# Nanobody mutations against a helix-turn-helix protein

The target was a helix-turn-helix domain-containing protein from an unclassified Mesorhizobium.

Target sequence: MEKAFGRFVRERREARRLNRAQMGTMVGLHETIFARYERAFSKLHATRLVHVCEILDCSPIEMIHFAAPHFFGQNRQEADDKLKLILRVLDMPASSASGLLNLVEGLAGANAGDDPGDR

Starting nanobody, numbered sequentially along the chain: EVQLVESGGGLVQPGGSLRLSCAASGRTSSTTVMGWYRQAPGKGRELVAGILVRSGHTGYADSVKGRFTISRDNAKNTLYLQMNSLRPEDTAVYYCAFQIREGYYGPDGSKYYWGQGTLVTVSS

The predicted pose of the binder on its target:
């Protein structure tokens, strides 16, 4: 898990053309100590993980999906589809999110009686 | 598009204080990090202090920690840098920079909007 977090951070940092000194300044670490997180020699605690994701302009959910896709689905396609859906929901206006929630809850109720595994 | 204008630079004695301002105009909703950079003569540009737009979390370079304070006024769309206990090594041109969110770009394909800079000279 730590190696996957380190790779995620490195790849996103390089894609945004940020150096380790810039990252270190924002998270309160010297750049050499920051490099240890990318190489999985040190563990990121949750608060620092959130700040790293904000600097990289990504959701912590993207990092978790990268490191542990099995929480999102039984195969790669399902895990990717669910991540995309989650990210779109996070960008929704509140009124649209409430409307979608009502729709989704209606579908879950309709499907509960039809699930063959629940008979 | 965002335009940034710095002000507040000048000549100050060691131990003195200055407050830099960065007035932003235009659409700032596409920015993720607001920061102050500095460039001393013959040196590279250094991130001095930054603030994360969404959380408000602030970060500082070790060389200025405890002496400089970054802040913002969202109503005035202005970023500040309070610089206390100034030292000769703080002499530089200070730049305001706003990091552009993923999927957007500045006028030249840059990931940042930059101001023109304001000179701070710390000398007795």

All structures and binding changes here were predicted by computation, and none was observed experimentally.

## 1. V33F and R54W

This mutant was flagged for a predicted loss of affinity. The binder's Val33 (CDR1) had grazed target Met26 and Ile55, and its Arg54 (CDR2) had grazed target Glu54. With two bulky aromatics, no reliable pose emerged, so neither could be singled out.

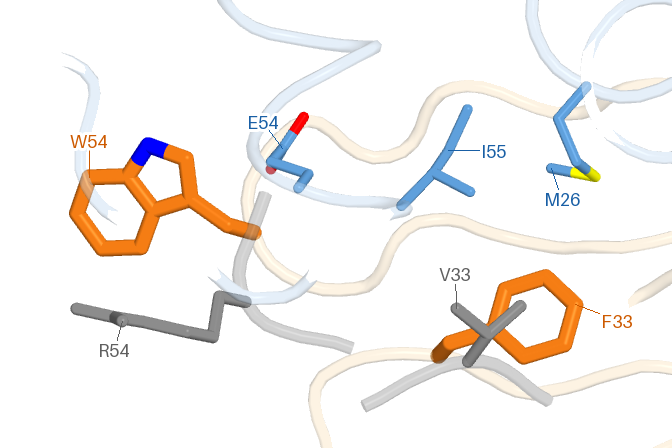
V33F and R54W near target Met26, Glu54 and Ile55, with old side chains gray, new ones orange and target residues blue. Here and below, any dashes link polar atoms that lie close in one sampled model; only those that persist from model to model count as bonds in the text.

## 2. S110I

With S110I in place, the binder was expected to bind worse. Its Ser110 (CDR3) had no stable target contact and the mutant could not be placed confidently, leaving the loss unexplained.

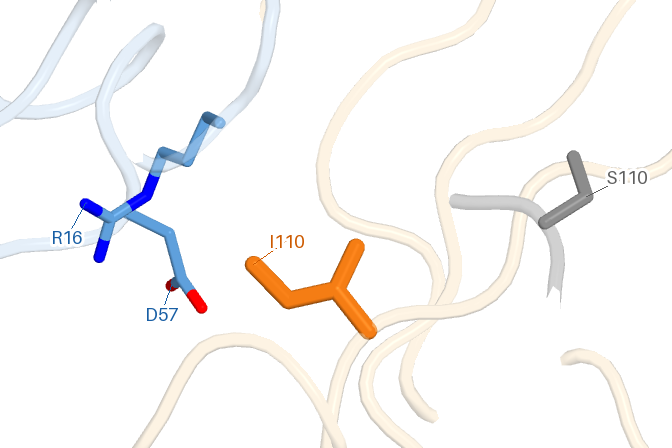
S110I overlaid on the parent's pose, near target Arg16 and Asp57.

## 3. G50M and G59D

By the model's reckoning, this mutant was a weaker binder than the parent. Both CDR2 glycines had brushed target Met26, and binder Gly59 also Thr25. The mutant's pose was uncertain; either new side chain may have crowded this patch.

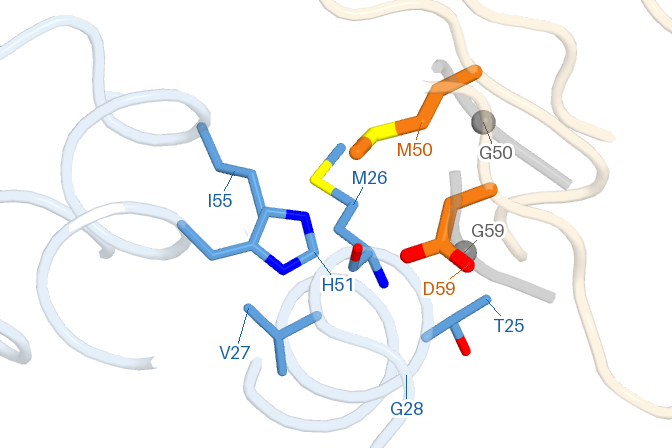
G50M and G59D near target Thr25, Met26, His51 and Ile55.

## 4. G59L

Following G59L alone, the modelled complex was less stable. Again no dependable pose was found, suggesting that binder position 59 had little room for a side chain beside target Thr25 and Met26.

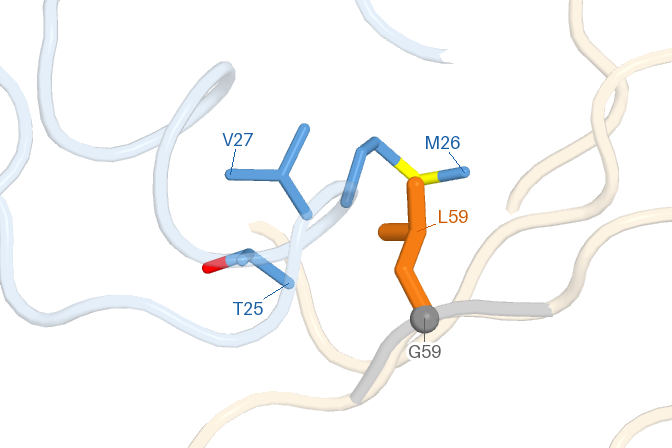
G59L overlaid on the parent's pose, near target Thr25, Met26 and Val27.

## 5. L52V and Q99R

This pair was flagged for a large predicted affinity gain and became the parent. In CDR2, binder Leu52 had rested against target Met26, His51, Glu54 and Ile55; the shorter valine kept only the last two. In CDR3, Arg99 retained glutamine's hydrogen bond to the target's Ile55 backbone and lay against target Arg16 despite their like charges.

The pose shifted. Binder Arg101 gained a salt bridge to target Asp91, while binder Tyr104 and Tyr105 met target Arg88 and Cys58, respectively. Hydrogen bonds from binder Tyr37 to target Gln22 and binder Ser55 to target Glu54 disappeared, as did binder Glu102's packing against Arg16. Broader CDR3 engagement may explain the gain, but neither mutation was tested alone.

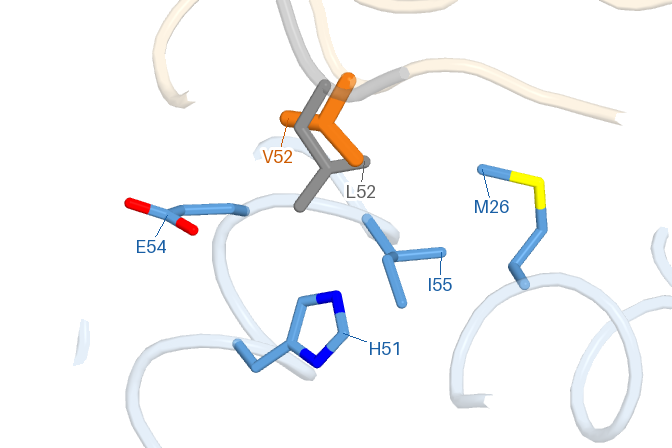
L52V near target Met26, His51, Glu54 and Ile55.

## 6. S110I

With S110I in the new parent, predicted binding worsened. Binder Ser110 now hydrogen-bonded to target Asp57, whereas isoleucine could only lean against Asp57 and Arg16. The binder also lost Gly106's backbone hydrogen bonds to target Arg16 and Glu62, and Tyr105's contact with target Leu90. A branched hydrophobe apparently suited this polar part of the loop poorly.

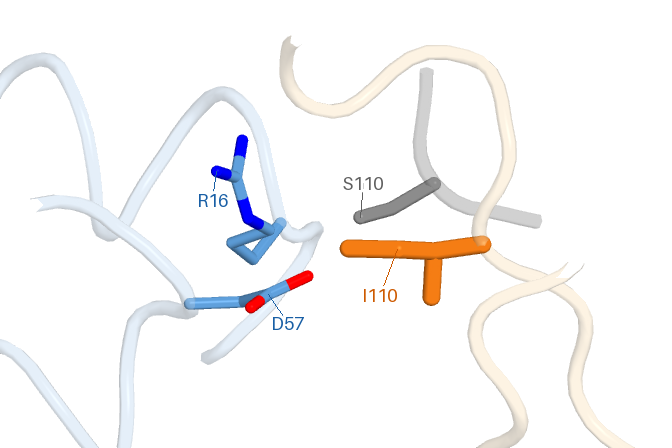
S110I near target Arg16 and Asp57.

## 7. V52L and Y112D

The model judged this mutant a far weaker binder than the parent. Binder Val52 had nestled against target Glu54 and Ile55, while Tyr112 (CDR3) had lain along target Arg16 and hydrogen-bonded to its backbone. Without a trustworthy pose, the effects of restoring leucine and introducing an acid could not be separated.

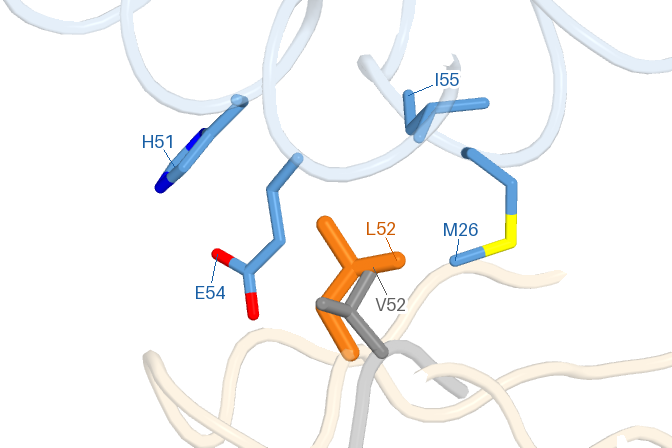
V52L near target Met26, His51, Glu54 and Ile55.

## 8. G59R and S110D

Following these mutations, the computed complex was far less stable. Its geometry was unresolved, but arginine may have crowded target Thr25 and Met26. Aspartate also put a negative charge where the binder's serine had hydrogen-bonded to target Asp57, inviting repulsion.

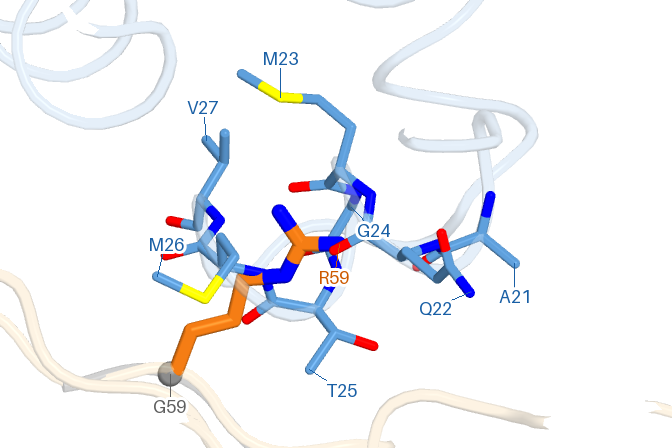
G59R overlaid on the parent's pose, near target Gln22, Thr25 and Met26.

## 9. I51L and Y112Q

This pair was predicted to leave affinity about unchanged, and the parent was kept. Binder Leu51 (CDR2) skimmed target Met26, as isoleucine had. Gln112 lost the tyrosine's contacts with target Arg16, while binder Arg99 gained one with target Asp57. Tyr112 therefore seemed replaceable, at least in this combination.

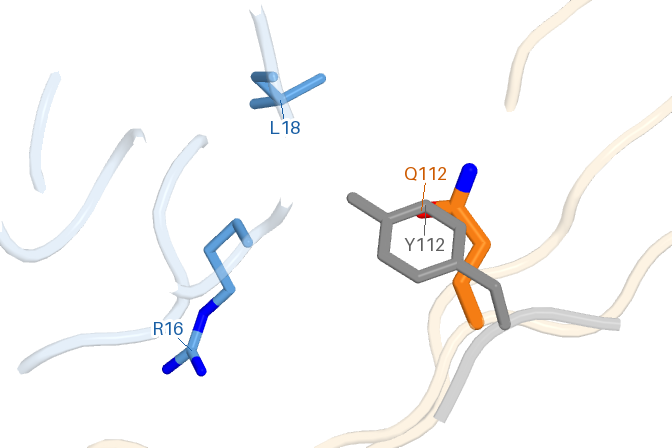
Y112Q near target Arg16 and Leu18.

## 10. G59N and Y105F

With these mutations in place, the binder was expected to bind far worse. Its Tyr105 (CDR3) had touched target Cys58, Leu87 and Leu90, and phenylalanine preserved the ring without the hydroxyl. No credible pose resulted. Since every Gly59 replacement had accompanied a loss, the hydroxyl was not necessarily responsible.

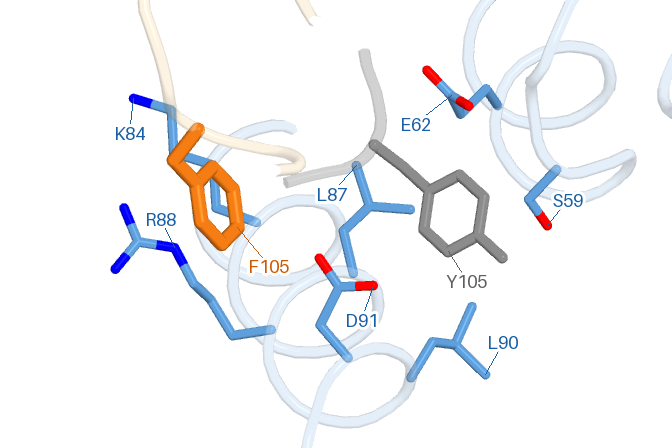
Y105F overlaid on the parent's pose, near target Leu87, Leu90 and Asp91.

## 11. V33L

By the model's reckoning, V33L bound more strongly, and it was carried forward. The binder's valine had only grazed target Met26 and Ile55, whereas leucine settled against Met26. That hydrophobic contact apparently outweighed losing binder Tyr105's contact with target Leu90 and binder Gly106's hydrogen bond to target Glu62. Leucine may have offered reach without the bulk of the phenylalanine tried earlier.

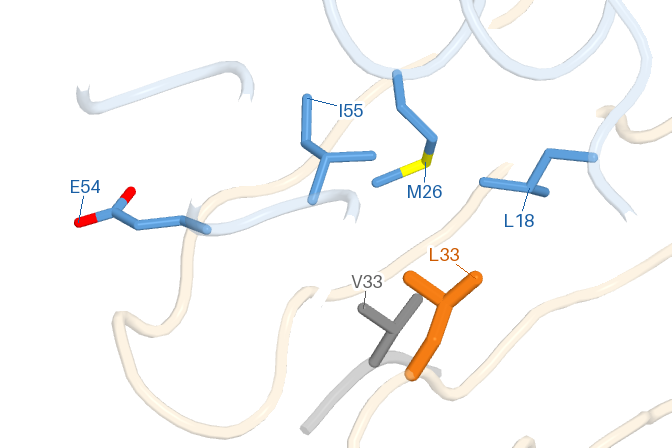
V33L near target Leu18, Met26, Glu54 and Ile55.

## 12. T32N and V52K

Following this pair, the predicted complex was much less stable. Binder Asn32 (CDR1) hydrogen-bonded to target Asp57, which threonine had simply rested against. Lys52 kept valine's contacts and reached target Met26, bonding to its backbone. However, the pose shifted, and binder His57, Gly106 and Tyr112 lost hydrogen bonds to target Met26, Arg12 and Arg16, respectively. The new bonds seemingly did not compensate.

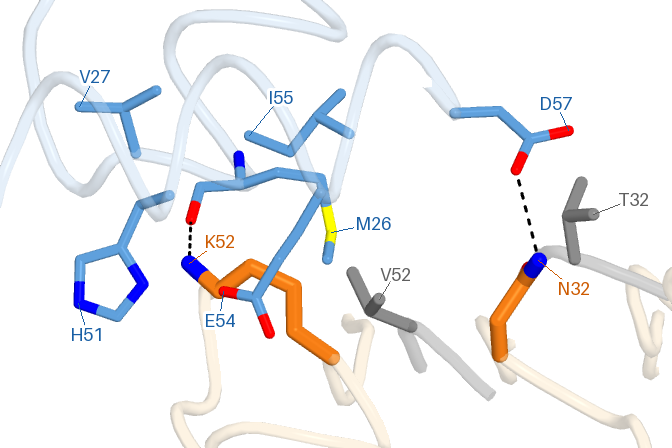
T32N and V52K near target Met26, Glu54, Ile55 and Asp57.

## 13. G50I and D108F

This mutant was flagged for a large predicted affinity loss. Binder Gly50 had brushed target Met26, and Asp108 (CDR3) had bonded through its backbone to target Arg16. No convincing pose emerged. Crowding at position 50 would fit the earlier G50M result, but a disturbed CDR3 was also possible.

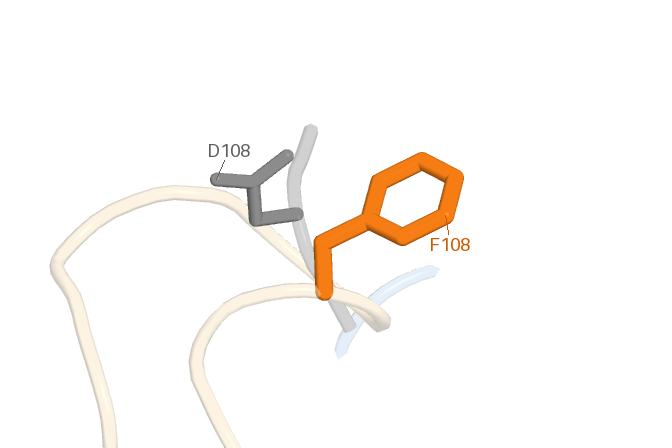
D108F overlaid on the parent's pose, with no target residue close enough to draw.

## 14. S55I and Y105H

With this pair in place, modelled binding was weaker. Binder Ile55 (CDR2) pressed against target Glu54, which serine had only skimmed. Tyr105 had no steady contact in this parent, whereas His105 touched target Leu87 and hydrogen-bonded to Asp91 through both backbone and side chain. Binder Ser110 regained its bond to target Asp57, but binder Gly106 lost its bond to target Arg12 and binder Tyr112 its contact with target Arg17. These mixed changes did not clearly explain the loss.

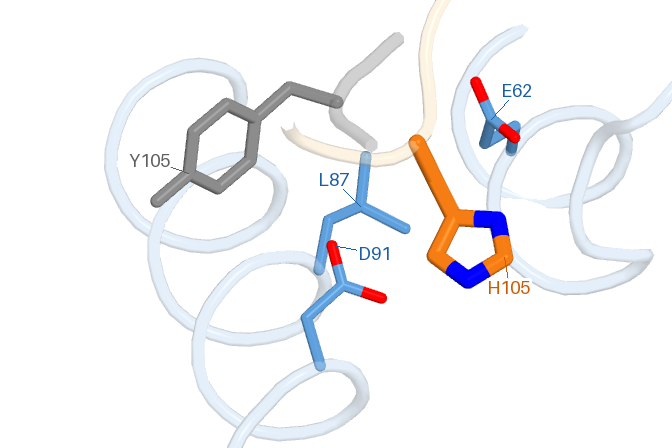
Y105H near target Glu62, Leu87 and Asp91, with the parent overlaid on the new pose.

## 15. H57S and P107A

The model judged this mutant a stronger binder, and both mutations were kept. Binder His57 (CDR2) had hydrogen-bonded to target His51 and the Met26 backbone; serine merely brushed His51. In CDR3, Pro107 had grazed target Arg12 and Ala15, while Ala107 bonded through its backbone to Arg16. Binder Tyr105 recovered target Leu90, although binder Tyr112 lost target Arg17. Removing proline's ring may have let the loop settle, but neither mutation was isolated.

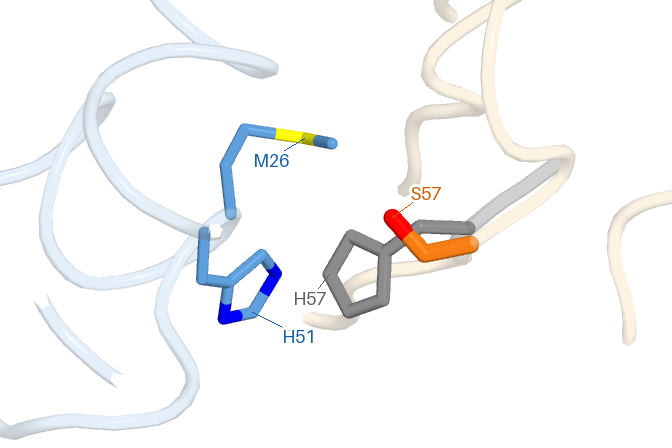
H57S near target Met26 and His51.

## What this target wants from a binder

The best design carried V33L, L52V, H57S, Q99R and P107A. It had a confidently modelled interface and was predicted to bind far better than the start.

Final sequence: EVQLVESGGGLVQPGGSLRLSCAASGRTSSTTLMGWYRQAPGKGRELVAGIVVRSGSTGYADSVKGRFTISRDNAKNTLYLQMNSLRPEDTAVYYCAFRIREGYYGADGSKYYWGQGTLVTVSS

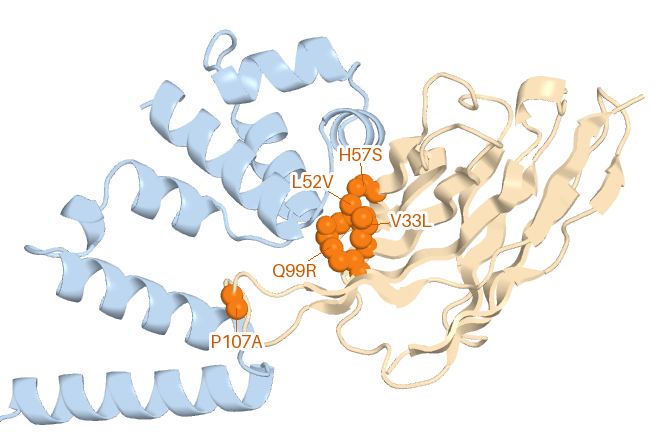
The final complex, with the target pale blue, the binder pale orange and mutated side chains as orange spheres.

The predictions favored moderately sized aliphatic side chains around target Met26 and Ile55: binder Leu33 and framework Leu47 against Met26, and Val52 against Glu54 and Ile55. Framework Tyr60 added a backbone hydrogen bond to target Thr25.

Around target Arg16 and Asp57, they favored polar contacts. The binder's Ala107 and Asp108 backbones bonded to Arg16, and Tyr112 to its backbone. Binder Arg101 finished in a salt bridge with Asp57, Thr32 rested against that same acid, and Arg99 bonded to the target's Ile55 backbone. Aromatics extended the interface, with binder Tyr104 against target Arg88 and Tyr105 against Cys58, Ser59, Leu90 and Asp91.

The predictions disfavored replacing binder Gly59 or putting isoleucine at 110. From paired mutations only, they also argued against enlarging Gly50 or Val52 and against an acid at 110. Added contacts alone did not ensure better predicted binding when others were lost elsewhere.